# Designing a minibinder against ribose-5-phosphate isomerase

How can a small helical protein grip a surface that is both oily and highly charged? The site considered here, on ribose-5-phosphate isomerase from Clostridiaceae, is mostly helical and mixes phenylalanines with lysine, arginine and glutamate. Aromatic rings favor burial, while charged groups need water or a polar partner, so a binder must cover one without stranding the other.

Target sequence: MFCERKYENIINILCKAKGVSKKELMNVLEEEECEYLFFLLLKKYNCLDEERLMKDFNLKNVENKSKIAEEKFFVNHQFREGYFEVLNHIKKIG

Starting binder, 63 residues: MSELEKYVEKYGGGDEELKKAIKELSERMQKAILSMLKKASDDDRRKEILEMVKEYIEKKKAQ

The predicted pose of the binder on its target:
Amino acid sequence: MFCERKYENIINILCKAKGVSKKELMNVLEEEECEYLFFLLLKKYNCLDEERLMKDFNLKNVENKSKIAEEKFFVNHQFREGYFEVLNHIKKIG
Amino acid sequence: MSELEKYVEKYGGGDEELKKAIKELSERMQKAILSMLKKASDDDRRKEILEMVKEYIEKKKAQ
Repeated sequence: MFCERKYENIINILCKAKGVSKKELMNVLEEEECEYLFFLLLKKYNCLDEERLMKDFNLKNVENKSKIAEEKFFVNHQFREGYFEVLNHIKKIG
Repeated sequence: MSELEKYVEKYGGGDEELKKAIKELSERMQKAILSMLKKASDDDRRKEILEMVKEYIEKKKAQ
């Protein structure tokens, strides 16, 4: 079940960790790898919702890109480590 | 008991269905999972890897 409070909390934590506003986070998410990490984080917390992401960040093809992010997690060690570092920040702040 | 089975036993939370499901995966996929678990820098990462594997298997079954 989608949890709006958790969705907003993750976004706020990411903004704080990156030192950016929510609007600036949109620009950060233009980078493909950042977008993939974002999808994996949202998926972990059951906050991956295509309509909400389109509304808030103008992100498209969320389901397909989420599958690509999952494959990247399994095959790419550097991407996996980057995901864990962000996840650790969320766990420390959260 | 295989090396992979030892990692799943230690970090899989006692999930016997996950243990069985991992053994049904291709040998190539089992090798990949073991490599990920060995390369992980701490035990929390090993647990997260197995959670991701569990979701992958569950998603595959739903298809």

All structures and outcomes below are model-based predictions, and none has been tested by experiment.

The binder meets the target through its third and fourth helices. Its M29, M36, M52, V53 and Y56 surround target F74, while its R45, E48 and I49 lie against target F84, with salt bridges around the edges. Substitutions always refer to the binder. Each round modifies the current lead, the best design so far, and is compared with it.

## Round 1: R45W

If R45W is applied, predicted binding falls sharply. Binder R45, on helix 4, forms a salt bridge with target E81 and rests against F84. Tryptophan might seem a good partner for phenylalanine, but the variant cannot be placed reliably on the target. Its broad, rigid ring may not fit where a flexible chain does.

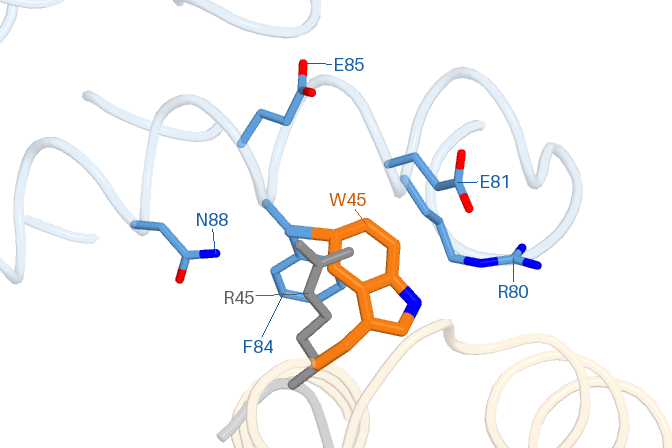
R45W near target E81, F84 and E85, with the old side chain gray, the new one orange and target residues blue. In every panel, a dashed line is a polar contact in that particular model; the discussion ignores those that don't recur across predictions.

## Round 2: E48K+I49L+K59L

E48K+I49L+K59L makes the binder bind much worse in the model. All three positions are on helix 4. In the lead, binder E48 pairs with target K44 and K91, I49 touches target F84, and K59 pairs with target E70. No dependable pose emerges for the variant. Placing a lysine between two target lysines is a likely liability, though it is not tested alone.

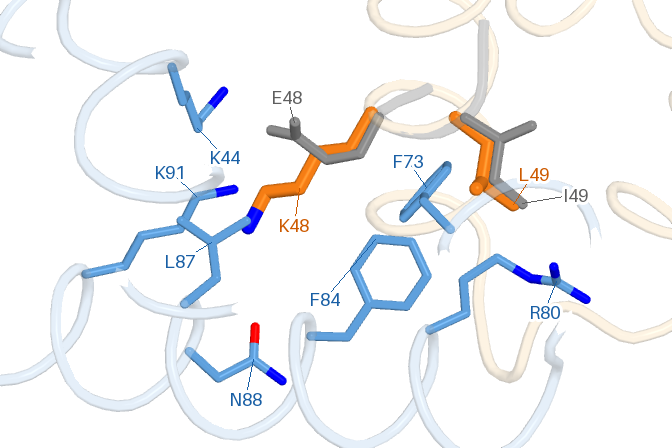
E48K+I49L near target K44, F84 and K91, with the variant laid onto the earlier design's pose.

## Round 3: K39Q

With K39Q, predicted binding holds about steady. Binder K39, on helix 3, lies against target H77; the neutral glutamine instead hydrogen-bonds to target R80. One contact seems to compensate for the other, and the starting design remains the lead.

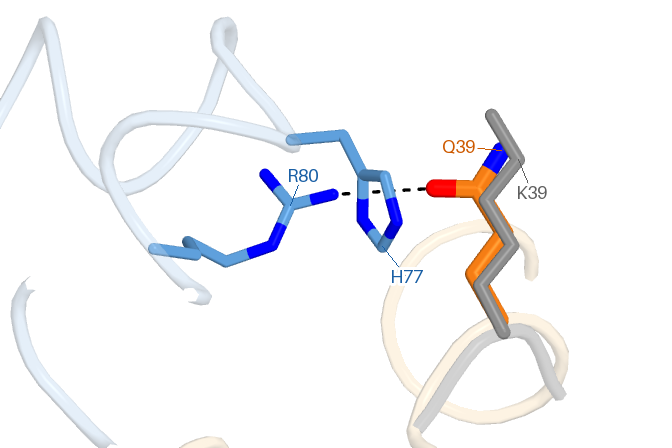
K39Q beside target H77 and R80.

## Round 4: K39Q+S41R+R45E

Per the model, binding moves upward after K39Q+S41R+R45E. Binder Q39 hydrogen-bonds to target H77 and R80. In the loop between helices 3 and 4, where serine made no lasting contact, R41 forms a salt bridge with target E85. Binder E45 keeps the contact with F84 but gives up the bridge to E81, and binder E48 loses its bridge to K91.

Since K39Q alone changed little, moving the arginine from 45 to 41 may matter, but the contributions cannot be separated. All three substitutions enter the new lead.

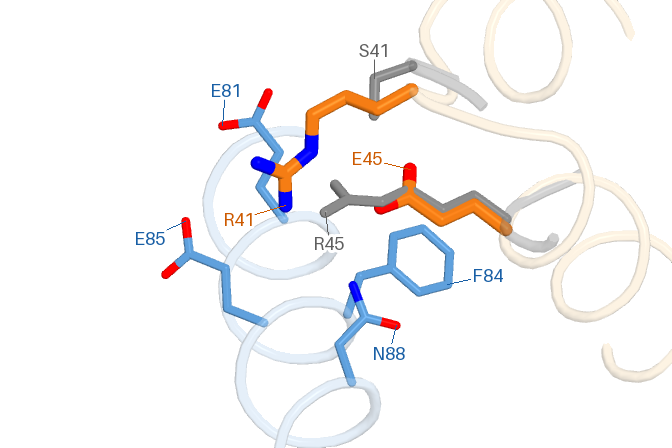
R45E+S41R near target E81, F84 and E85.

## Round 5: Q39L+M52L+K59R

With Q39L+M52L+K59R in place, the binder is predicted to bind less well. Binder L39 still touches target H77, but its side chain cannot hydrogen-bond. On helix 4, L52 retains the contact with target F73, and R59 keeps the bridge to E70 while also reaching K67. The lost hydrogen bonds are the most visible cost, although leucine's branched shape at 52 could also contribute.

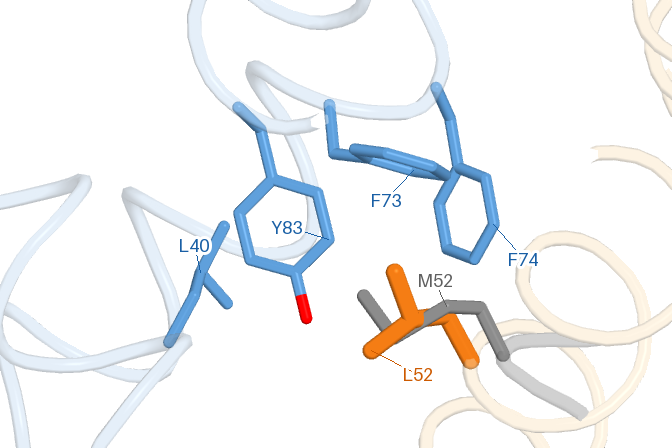
M52L among target L40, F73, F74 and Y83.

## Round 6: E48A+I49L+E55D

Applying E48A+I49L+E55D sends predicted binding far down. In the lead, binder E48 pairs with target K44, hydrogen-bonds to Y83 and lies along F84 and L87. Alanine can do little of this. Leucine reshapes the side chain next to F84, and aspartate shortens the acid that reaches target K43. The variant has no trustworthy pose, so the responsibility cannot be divided.

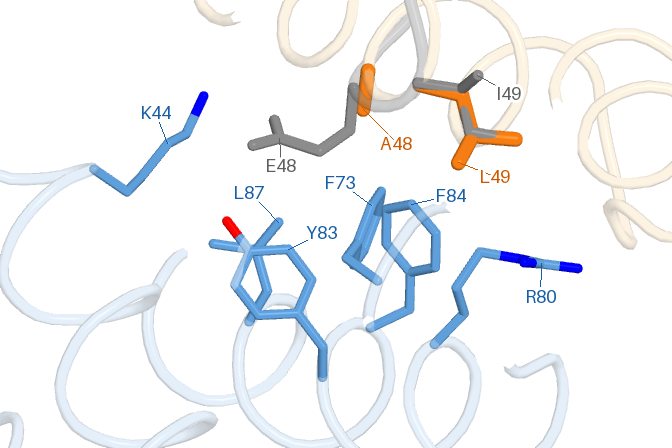
E48A+I49L near target K44, Y83, F84 and L87.

## Round 7: R41H+E45K

R41H+E45K makes the binder a weaker partner in the prediction. Histidine is shorter than arginine and mostly uncharged, so it is a poor replacement in the loop's salt bridge to target E85. Lysine reverses the charge beside target F84. The model leaves the pose unresolved, so neither effect can be confirmed.

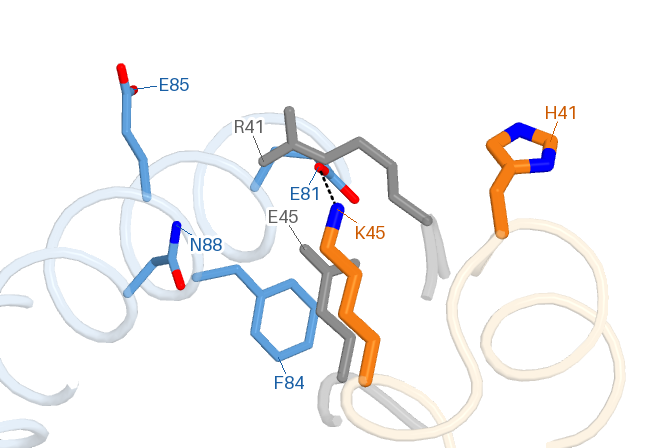
E45K+R41H near target E81, F84 and E85.

## Round 8: M29L+Q39E+K59L

With M29L+Q39E+K59L, modelled binding weakens. On helix 3, binder L29 loses methionine's faint contact with target F74, and E39 hydrogen-bonds to H77 but no longer to R80, despite their opposite charges. Binder L59 touches target K67 but cannot pair with E70. Elsewhere, binder E51 gains a bridge to target K44 as E55 loses its bridge to K43. The polar losses probably outweigh the gains.

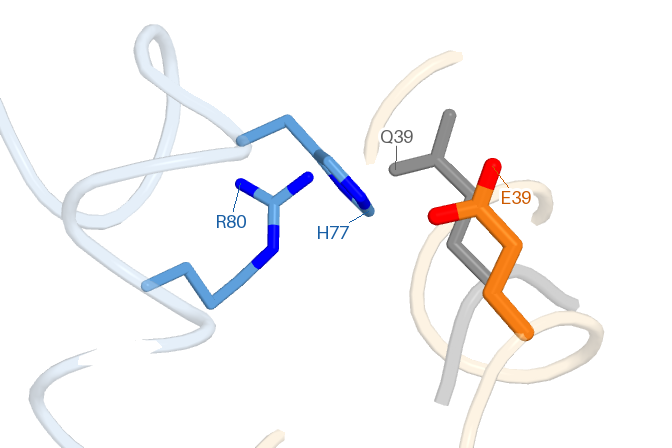
Q39E beside target H77 and R80.

## Round 9: M36W+E45I+E55K

The model puts binding far below the current lead after M36W+E45I+E55K. Binder M36, on helix 3, lies against target F74 and R80, where tryptophan would need more room. Isoleucine puts a branched side chain by target F84, and K55 turns an attraction to target K43 into a possible repulsion. No reliable pose shows which matters most.

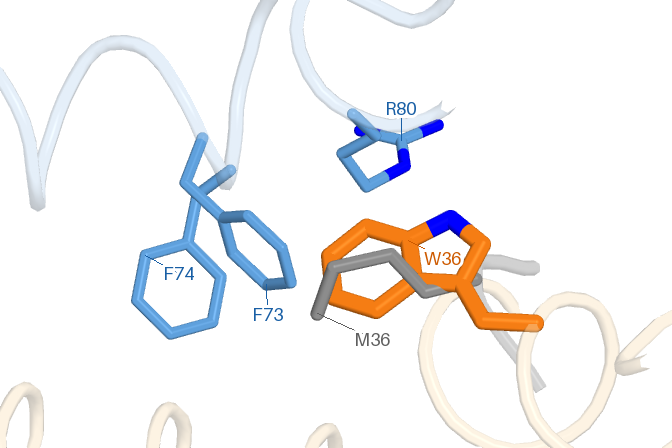
M36W near target F73, F74 and R80.

## Round 10: Q39T+E45W+K59N

Carrying Q39T+E45W+K59N, the binder is expected to bind much worse. Threonine may be too short for glutamine's hydrogen bonds to target H77 and R80, and asparagine cannot form a salt bridge with target E70. Tryptophan beside target F84 again accompanies an uncertain pose, consistent with round 1.

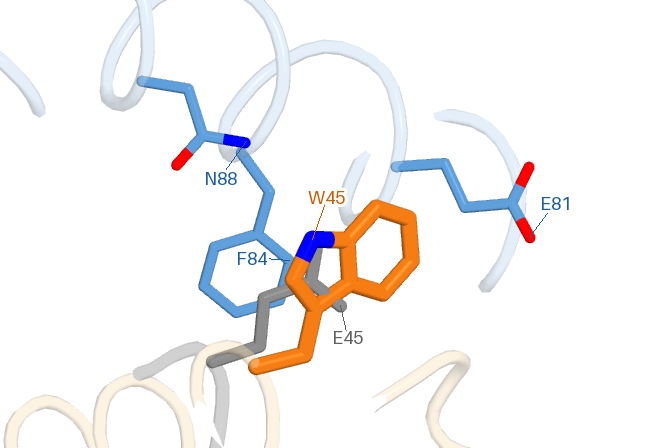
E45W near target E81, F84 and N88.

## Round 11: M36Y+M52L

If M36Y+M52L is introduced, predicted binding drops steeply. Both methionines face the aromatic patch, binder M36 at target F74 and M52 at F73. The model cannot settle on a pose. Because L52 was accommodated in round 5, suspicion falls on the tyrosine, whose ring may crowd the interface.

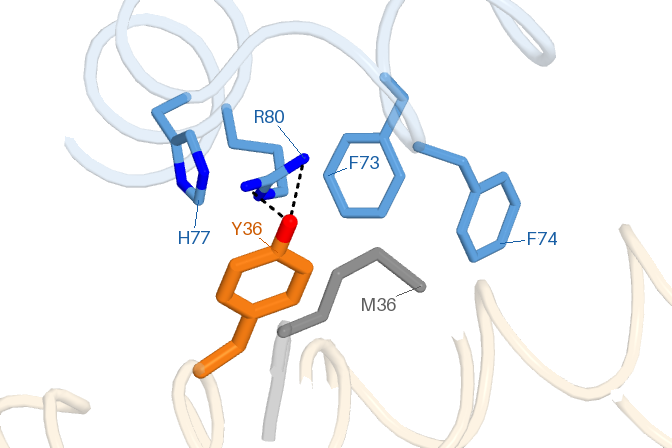
M36Y near target F73, F74, H77 and R80.

## Round 12: Q39I+E45D

Q39I+E45D lowers the computed binding. Isoleucine removes the amide that hydrogen-bonds to target H77 and R80, while aspartate shortens the side chain against target F84. Both also favor helices less than the residues they replace. These remain possible explanations, since the variant's placement is uncertain.

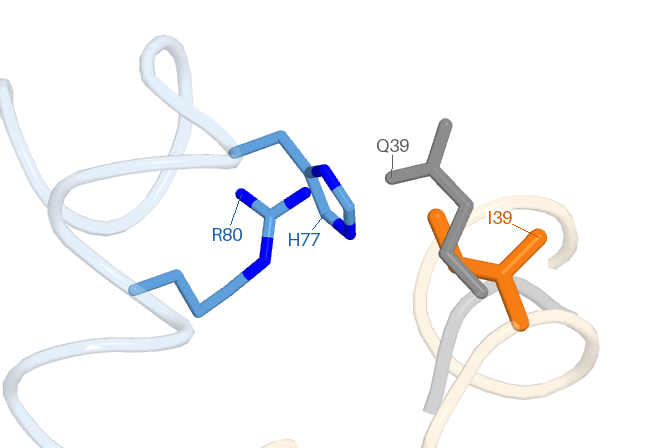
Q39I beside target H77 and R80.

## Round 13: E55S

With E55S, predicted binding stays roughly level. Binder E55 is attracted to target K43 but sits close to the like-charged E70. Serine only grazes them, so it appears to remove a benefit and a penalty together. Neighboring contacts shift, including a restored bridge from binder E48 to target K91, but the substitution is not kept.

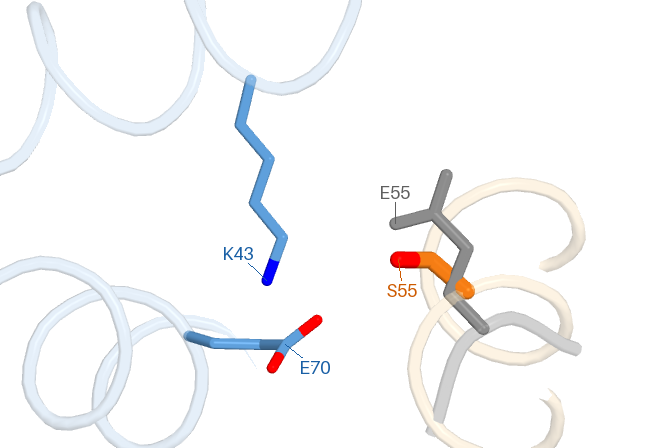
E55S near target K43 and E70.

## Round 14: V53A

Per the model, binding moves downward after V53A. Binder position 53, on helix 4, still touches target F74, but alanine offers the ring less nonpolar surface. Binder Q39 also loses its packing against target H77, while E48 and M52 gain contacts. Thinner coverage of F74 is a reasonable explanation.

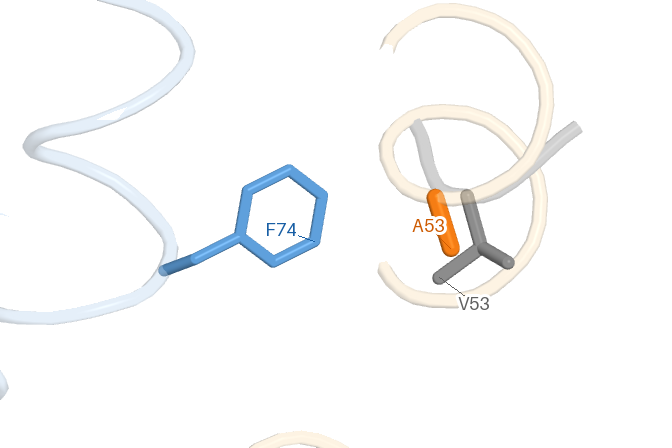
V53A against target F74.

## Round 15: E45N

With E45N in place, the binder plausibly binds about the same in the model. Asparagine rests against target F84 as glutamate does, which suggests that a negative charge is not required here. The lead keeps E45.

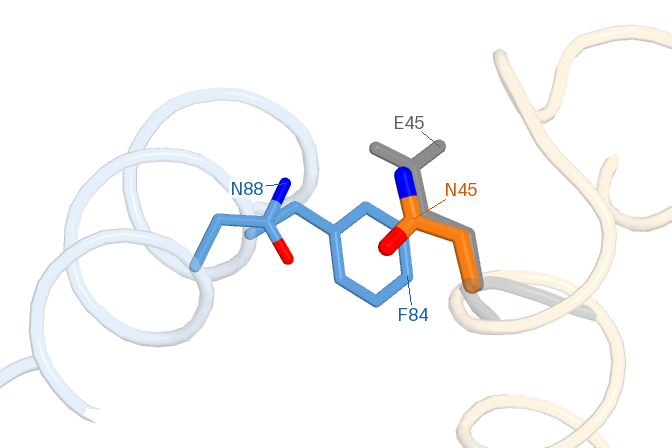
E45N near target F84 and N88.

## Round 16: M36A

If M36A is applied, predicted binding rises sharply. Alanine keeps the contact with target R80 and gives up the one with F74. In exchange, binder A32 now meets target F74 and V75, and binder M29 reaches E71, although binder E48 loses some packing against K44.

The likely reading is that methionine held helix 3 away from the target, and a small side chain lets it settle. This also fits the poor predictions for variants with tryptophan or tyrosine here. M36A joins the lead.

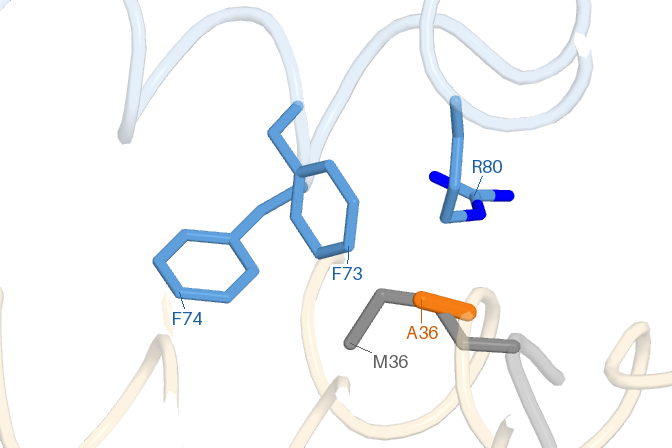
M36A near target F73, F74 and R80.

## Round 17: M29I+E45I+Y56D

M29I+E45I+Y56D makes the binder bind worse in the prediction. Binder Y56, on helix 4, spreads across target K67, E70, E71 and F74 and hydrogen-bonds to E71. Aspartate abandons that surface, taking over the bridge to K43 from binder E55 while coming close to the like-charged E70. Binder I29 keeps target E71 but loses F74, and I45 still touches F84. Losing the tyrosine looks the most costly, though it is not isolated.

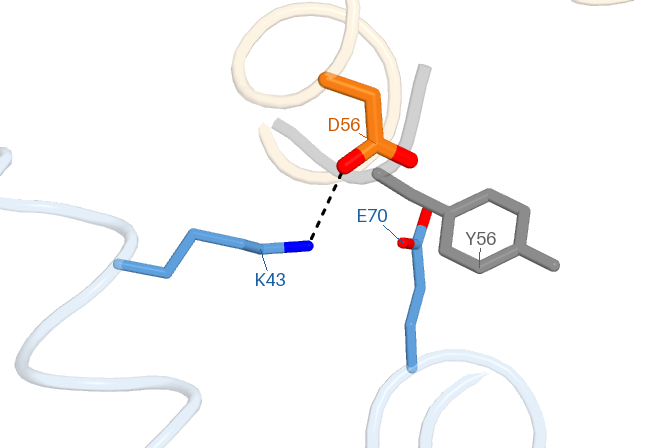
Y56D near target K43 and E70, with the old binder laid onto the new pose.

## Round 18: E55S+K59R

With E55S+K59R, modelled binding improves. Binder S55 hydrogen-bonds to target E70, replacing a like-charge encounter at the cost of the bridge to K43. Binder R59 pairs with both E63 and E70 and lies along S66 and K67, though it remains near the positive K43. Binder E51 also gains a bridge to target K44.

Arginine's long reach and broad charged tip seem to suit these acids. However, E55S alone was neutral in an earlier lead and K59R appeared in a weaker combination, so the credit belongs to the pair. Both are carried forward.

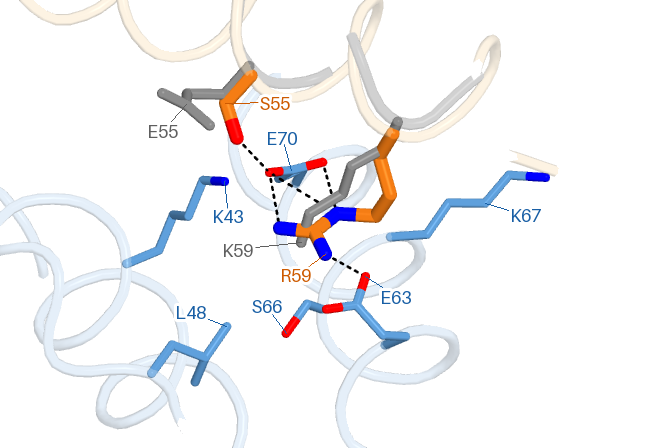
K59R+E55S near target K43, E63, S66, K67 and E70.

## Round 19: Q39R

The model moves binding neither clearly up nor down after Q39R. Binder R39 keeps the contact with target H77 but trades the hydrogen bond to R80 for a like-charge approach. The contacts do not explain why this costs so little. The lead retains Q39.

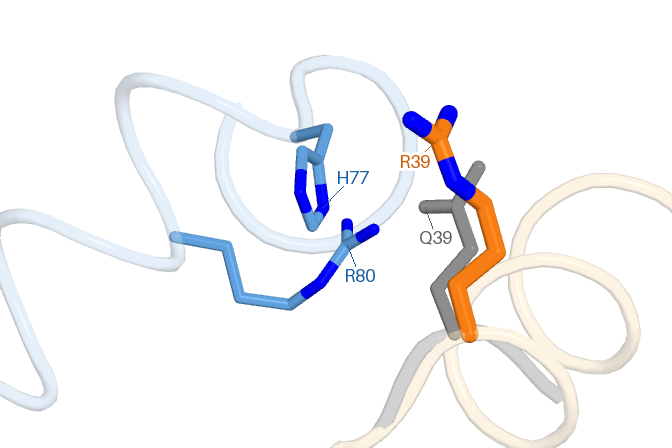
Q39R beside target H77 and R80.

## The resulting design

The best design overall is the lead from round 18, carrying M36A+K39Q+S41R+R45E+E55S+K59R. It is predicted to bind far better than the starting design, with a confidently modelled interface.

Final sequence: MSELEKYVEKYGGGDEELKKAIKELSERMQKAILSALKQARDDDERKEILEMVKSYIERKKAQ

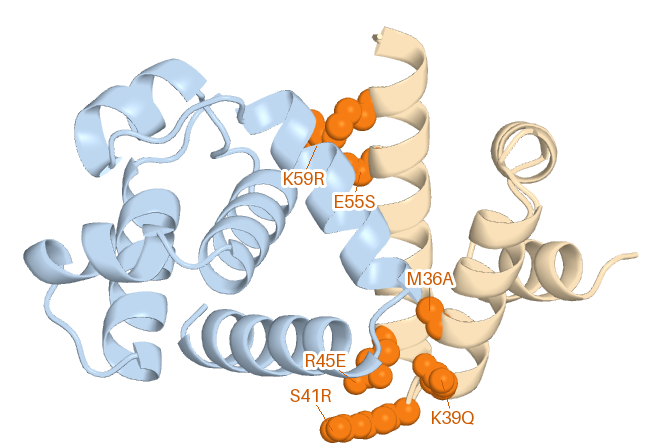
The final complex, with the target pale blue, the binder pale orange and side chains that differ from the start as orange spheres.

## What this target wants from a binder

The predictions favor close nonpolar coverage of the target's phenylalanines. Binder M29, A32, I33, M52, V53 and Y56 surround target F74, while I49 lies against F73 and F84. Size must suit the position: alanine is strongly preferred to methionine at 36, yet valine is preferred to alanine at 53.

Around this core, the predictions favor polar groups matched to their neighbors. Binder E48 and E51 meet target K44, with E48 also reaching K91. Binder S55 and R59 together serve target E70, and R59 extends to E63. The loop's R41 pairs with a target acid, E81 in the final model and E85 earlier. Position 39 accepts glutamine, lysine or arginine beside target H77, and position 45 accepts glutamate or asparagine beside F84.

The clearest things to avoid are tryptophan at 45 and bulk at 36. Variants that remove the acid at 48, the tyrosine at 56 or the positive charge at 59, or that put an aliphatic side chain at 39, are also predicted to bind worse, though each of those changes was tried only alongside others.